User: The target is the type VI secretion system protein ImpM from Burkholderiales.

Target sequence: MSGLEDWLSPPAGGPGGGAGPAWFGKLPALGDFAHRRGSDQFNAMLDAWLQRALPASRARLQDGWAQAYASAPLWSFAFFPGVCGEEAYAGVLMSSVDRVGRYFPLTVYTEVPYTRALLRELQRPGDGWYHYVHQALPQVLNTQFTHEQFEALLAGAPPPPGDADALDLGVQVDWSAVFQQALPLVLPSVGSAVDTLGLDLMAHYLRGATLWWAPMPGGVTVMRAFKGLPAPESYTEMLNVVV

Starting minibinder sequence: NEELEEDAEEAVDLIEQMDDNWNSGNLTGFFDAAGKLNALLEEIMEKAKKSEDEEEYLEEFLRLLIREYRRRRRRR

Reply: Every structure and binding change here comes from a computational model rather than from measurement.

User: The first trial changes the binder's alanine 34 to methionine, tyrosine 69 to valine and arginine 70 to glutamine. What happens?

Reply: Predicted binding is reduced, so the starting design remains the template. In helix 3, Arg70 hydrogen-bonds to the target backbone at Val178, Phe179 and Gln181, while the shorter glutamine reaches only Gln181, a plausible cost. Val69 still touches target Phe179, and Met34 adds target Gln123.

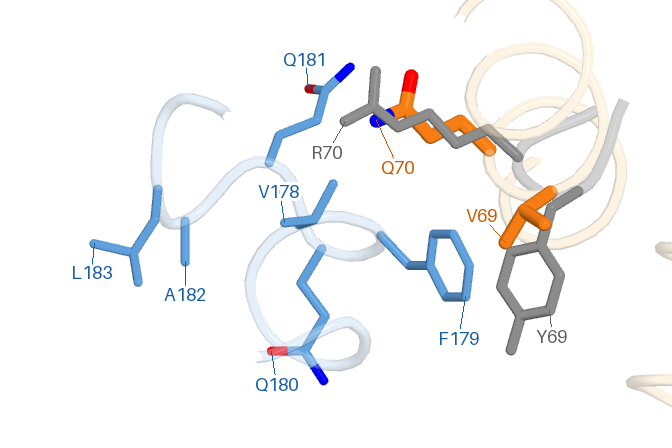
Arginine 70 to glutamine and tyrosine 69 to valine near Phe179 and Gln181, with old side chains gray, new ones orange and target residues blue. Dashes in these pictures mark polar contacts in a single prediction; the description keeps to bonds found in a majority of the models.

User: What about leucine 41 to alanine, glutamate 59 to isoleucine and leucine 65 to threonine?

Reply: Predicted binding is essentially unchanged, and the template stays. Position 41, in helix 2, trades target Leu197 for Asp195, but binder Leu37 picks up Leu197, perhaps compensating. Ile59 and Thr65 keep their target partners, Val190 and Phe179.

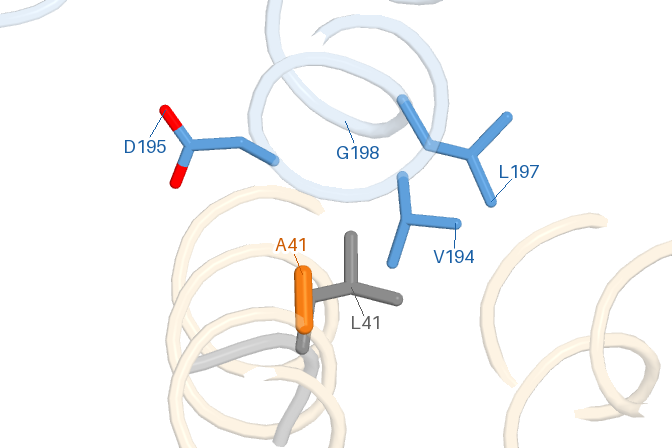
Leucine 41 to alanine near target Asp195 and Leu197.

User: And phenylalanine 30 to leucine with asparagine 38 to lysine, both in helix 2?

Reply: The predicted effect is negative. Leu30 keeps target Tyr205 but loses Met202. Lys38 gives up asparagine's hydrogen bond to target Gln123 and brings positive charge near target Arg124. Either could be responsible.

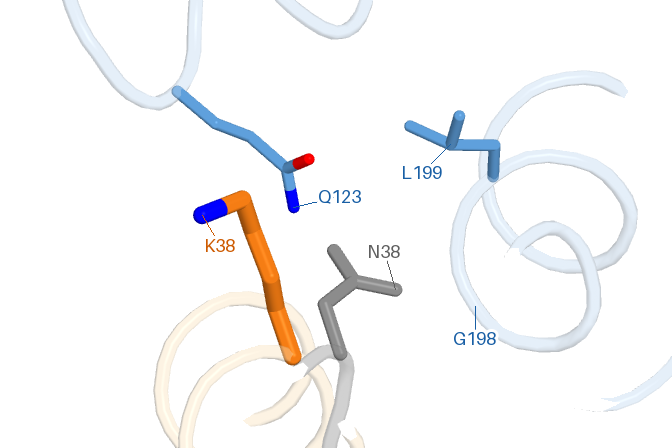
Asparagine 38 to lysine near target Gln123 and Gly198.

User: Threonine 28 to lysine, arginine 63 to glutamate and tyrosine 69 to methionine?

Reply: Predicted affinity is higher, and this becomes the template. Flexible Met69 lies against target Phe179, as tyrosine does. Thr28 only grazes the target, and Lys28 and both residues at 63 make no lasting contact, so the contacts leave the gain unexplained.

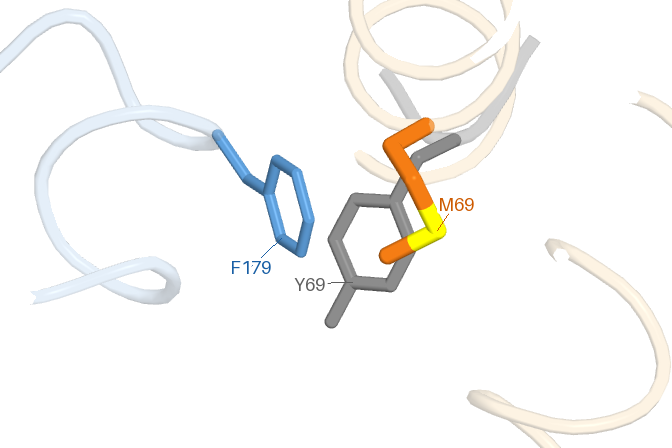
Tyrosine 69 to methionine beside target Phe179.

User: How do phenylalanine 31 to tyrosine and phenylalanine 61 to tyrosine fare?

Reply: They leave predicted binding about level, so neither is kept. Tyr31, in helix 2, retains target Met202, Leu211 and Met223 and adds hydrogen bonds to the backbone of target Leu122 and Gln123. Tyr61 still meets target Val194. Burying a hydroxyl may cost what its bonds earn.

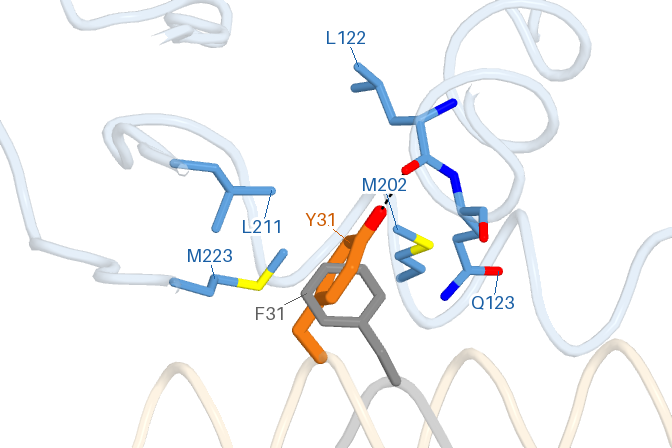
Phenylalanine 31 to tyrosine among target Leu122, Gln123, Met202, Leu211 and Met223.

User: Methionine 18 to lysine and leucine 27 to arginine?

Reply: Predicted affinity is far lower, with no reliable placement of the binder. In the template, Met18 in helix 1 covers target Leu201 and Met202, while Leu27 in helix 2 rests on target Met223, Arg224 and Ala225. Charges probably suit these largely nonpolar contacts poorly.

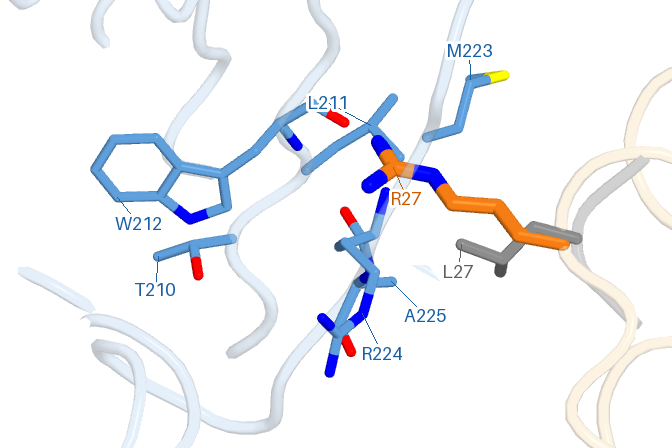
Leucine 27 to arginine, overlaid on the template's pose near target Met223, Arg224 and Ala225.

User: What of glutamate 3 to glutamine, leucine 41 to alanine and methionine 69 to tyrosine?

Reply: Predicted binding holds steady, as does the template. Position 3 lies outside the interface, and Ala41 shifts to target Val194 while binder Leu37 again covers Leu197. Tyr69 returns to target Phe179 without evident penalty, so methionine alone may not explain the earlier gain.

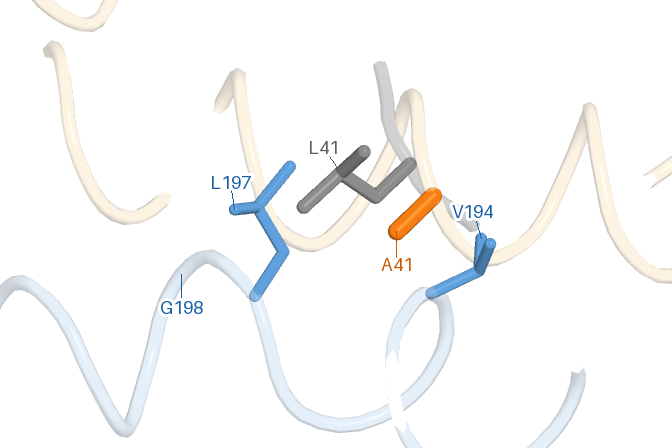
Leucine 41 to alanine near target Val194 and Leu197.

User: Leucine 41 to tryptophan with phenylalanine 61 to aspartate?

Reply: The predicted effect is strongly negative, and the modelled complex becomes uncertain. Tryptophan may crowd target Leu197, while aspartate replaces a helix 3 ring against target Val194 with a charge. Their effects cannot be separated.

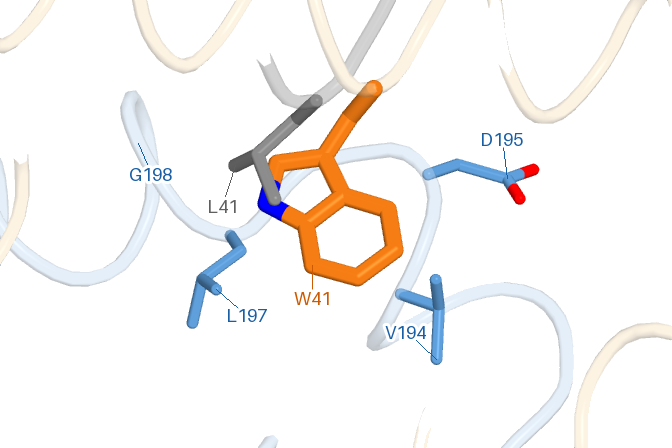
Leucine 41 to tryptophan near target Val194, Leu197 and Gly198.

User: Glycine 35 to tyrosine and methionine 69 to isoleucine?

Reply: This pair is expected to reduce affinity. Tyr35 rests on target Gln123, which glycine only brushes, and Ile69 keeps target Phe179. However, binder Ile15 loses Phe179 and binder Phe30 loses Met202, suggesting the new shapes disturb neighboring packing.

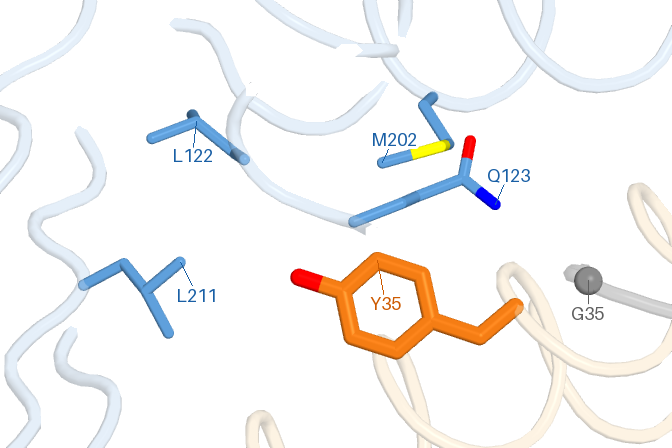
Glycine 35 to tyrosine near target Leu122 and Gln123.

User: Methionine 45 to histidine, isoleucine 66 to tryptophan and arginine 70 to tyrosine?

Reply: Predicted affinity is lower. His45, in helix 2, gains a hydrogen bond to target Asp195 but loses Val194. Trp66 loses target Val178, and Tyr70 forfeits arginine's bond to that residue's backbone. Binder Leu62 also leaves target Trp175, so helix 3 may sit less snugly.

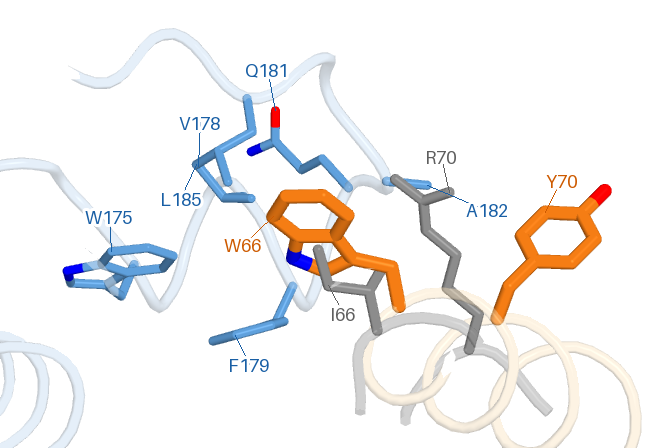
Isoleucine 66 to tryptophan and arginine 70 to tyrosine near target Val178, Phe179 and Gln181.

User: Phenylalanine 31 to tyrosine, glutamate 55 to phenylalanine and glutamate 59 to aspartate?

Reply: Together they are expected to reduce affinity. Tyr31 forms the same backbone bonds as before. In helix 3, Phe55 settles against target Val190 while the shorter Asp59 nearly loses it. These contacts offer no clear cause.

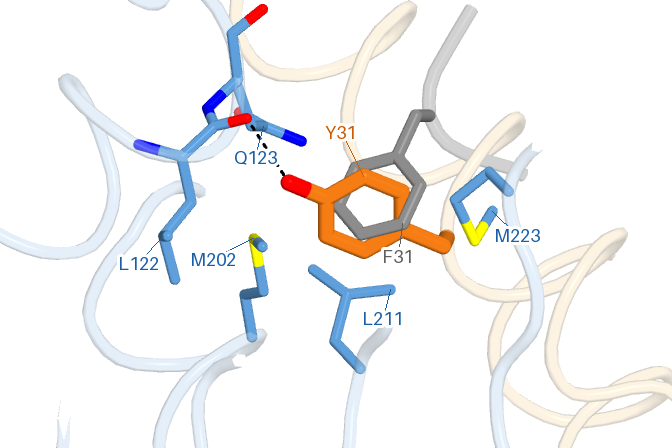
Phenylalanine 31 to tyrosine near target Leu122, Gln123 and Met202.

User: Leucine 27 to phenylalanine, phenylalanine 31 to tyrosine and leucine 65 to glutamine?

Reply: Predicted binding is reduced. Phe27 keeps target Ala225 but loses Met223 and Arg224, perhaps because the ring is too bulky. Polar Gln65 leaves target Phe179. Tyr31 bonds to target Leu122's backbone and, having been tolerated once, is a less likely cause.

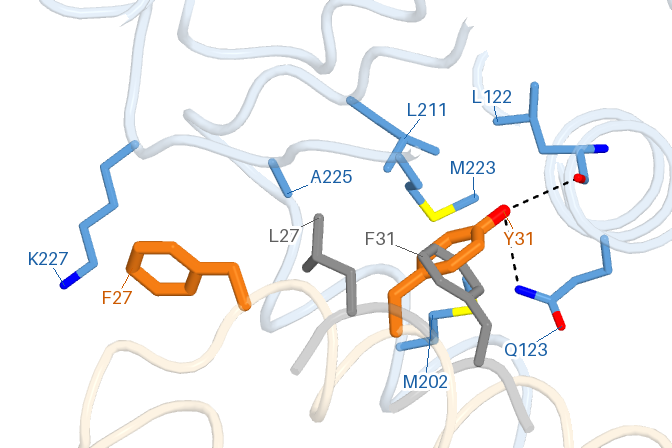
Leucine 27 to phenylalanine and phenylalanine 31 to tyrosine near target Leu211, Met223 and Ala225.

User: Leucine 41 to glutamate, glutamate 59 to aspartate and arginine 73 to glutamine?

Reply: There is no appreciable change in predicted affinity, so the template stands. Glu41 keeps target Leu197 and hydrogen-bonds to the backbone of target Gly198. Asp59 and Gln73 largely withdraw from target Val190 and Phe179, respectively, suggesting those contacts are dispensable.

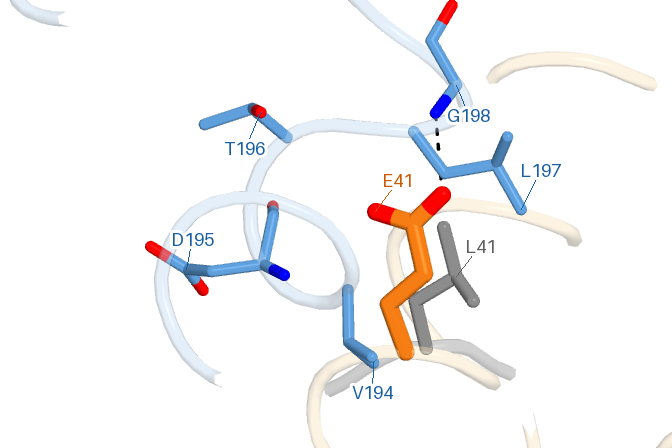
Leucine 41 to glutamate near target Leu197 and Gly198.

User: Phenylalanine 31 to lysine and isoleucine 66 to histidine?

Reply: The predicted effect is negative. Lys31 touches target Gln123 and Met223 but loses Met202 and Leu211, nonpolar partners that probably prefer a ring. His66 loses target Val178, and binder Asn38 no longer bonds to Gln123.

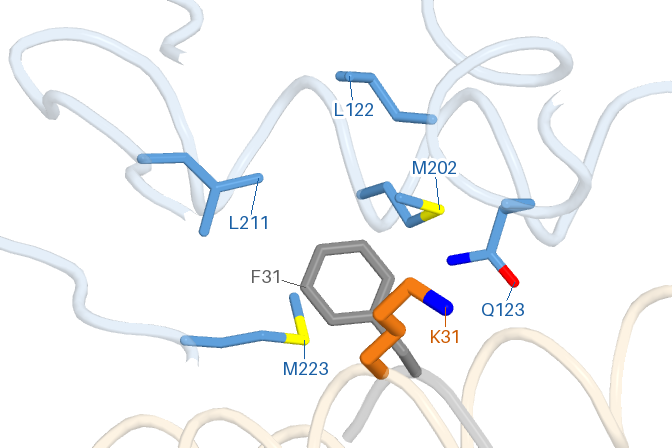
Phenylalanine 31 to lysine near target Met202, Leu211 and Met223.

User: Leucine 27 to alanine and arginine 74 to lysine?

Reply: Predicted binding is improved, and both substitutions enter the template. Ala27 keeps leucine's target partners, Met223, Arg224 and Ala225, while position 74 stays clear of the target. A small side chain may fit this strand more comfortably, though no trial isolates it.

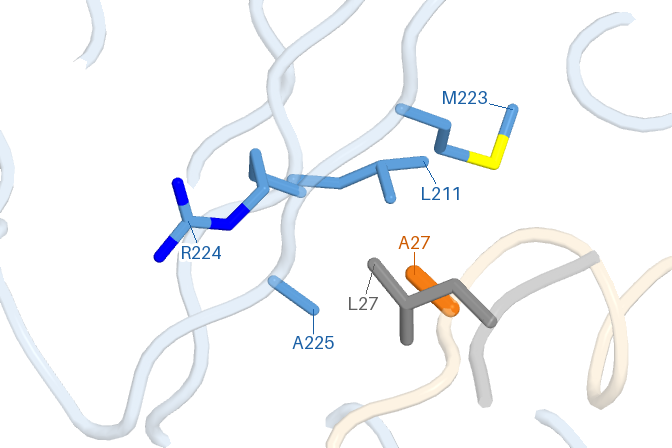
Leucine 27 to alanine against target Met223, Arg224 and Ala225.

User: Leucine 41 to tyrosine, glutamate 59 to glutamine and arginine 70 to lysine?

Reply: These are expected to reduce affinity sharply. Tyr41 adds target Val194 and Gly198, and Gln59 keeps Val190, but Lys70 loses the backbone bond to target Val178. Binder Phe61, Leu62 and Leu65 all shed contacts, as though the ring or the missing bond displaces helix 3.

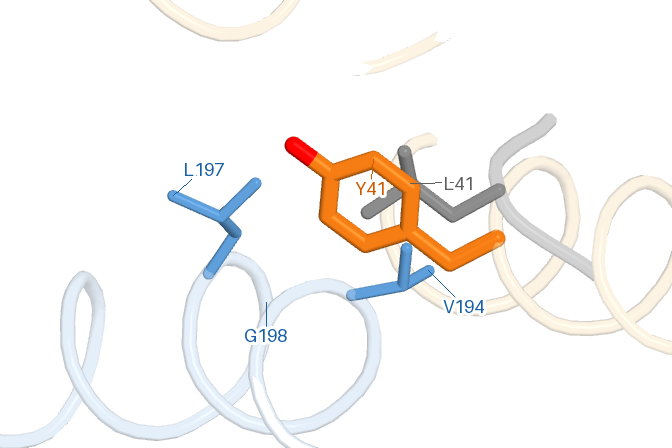
Leucine 41 to tyrosine near target Val194, Leu197 and Gly198.

User: Isoleucine 15 to leucine and phenylalanine 30 to alanine?

Reply: Predicted affinity is much lower. Leu15, in helix 1, keeps target Phe179 but loses Leu201. Ala30 loses target Tyr205 and scarcely reaches Met202, probably leaving a gap where the ring lies in the template.

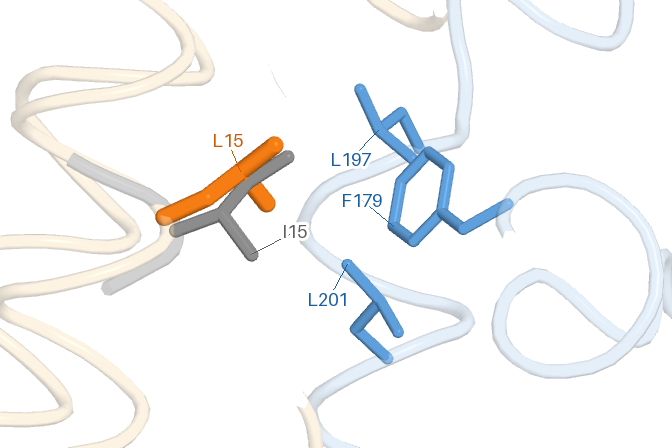
Isoleucine 15 to leucine near target Phe179 and Leu201.

User: Which design is best overall, and what does this target want?

Reply: The best carries Ala27, Lys28, Glu63, Met69 and Lys74. Its modelled interface is confident, and its predicted affinity is far above the starting design's.

Final sequence: NEELEEDAEEAVDLIEQMDDNWNSGNAKGFFDAAGKLNALLEEIMEKAKKSEDEEEYLEEFLELLIREMRRRRKRR

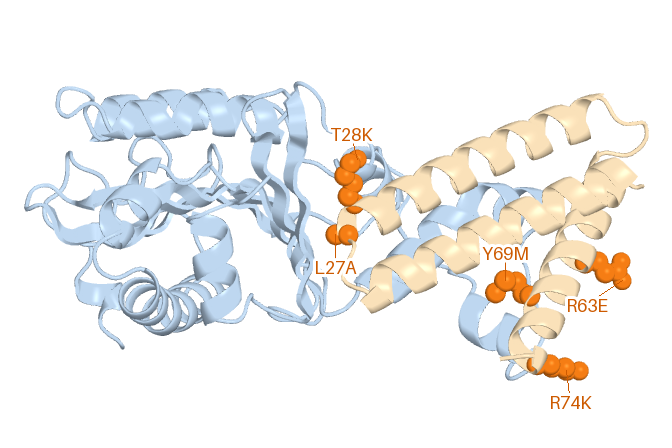
The final complex, with the target pale blue, the binder pale orange and side chains differing from the start as orange spheres.

The predictions favor a broad nonpolar face, though grouped substitutions make single-position lessons tentative. Binder Ile15 and Met18 cover target Leu201, aromatic rings at 30 and 31 surround target Met202, and a small residue at 27 suits the strand at target Met223. Hydrophobic binder residues at 45, 61 and 62 meet target Val194, while those at 65, 66 and 69 meet Phe179. Binder Trp22 and Asp19, never varied, engage target Tyr205.

Among polar contacts, the predictions favor keeping binder Asn38 for target Gln123 and Arg70 for the backbone of target Val178. Positions 41 and 59 tolerate several side chains. The predictions argue against large rings at 27, 41 or 66, shrinking Phe30, and charges at 18, 27, 31, 38 or 61.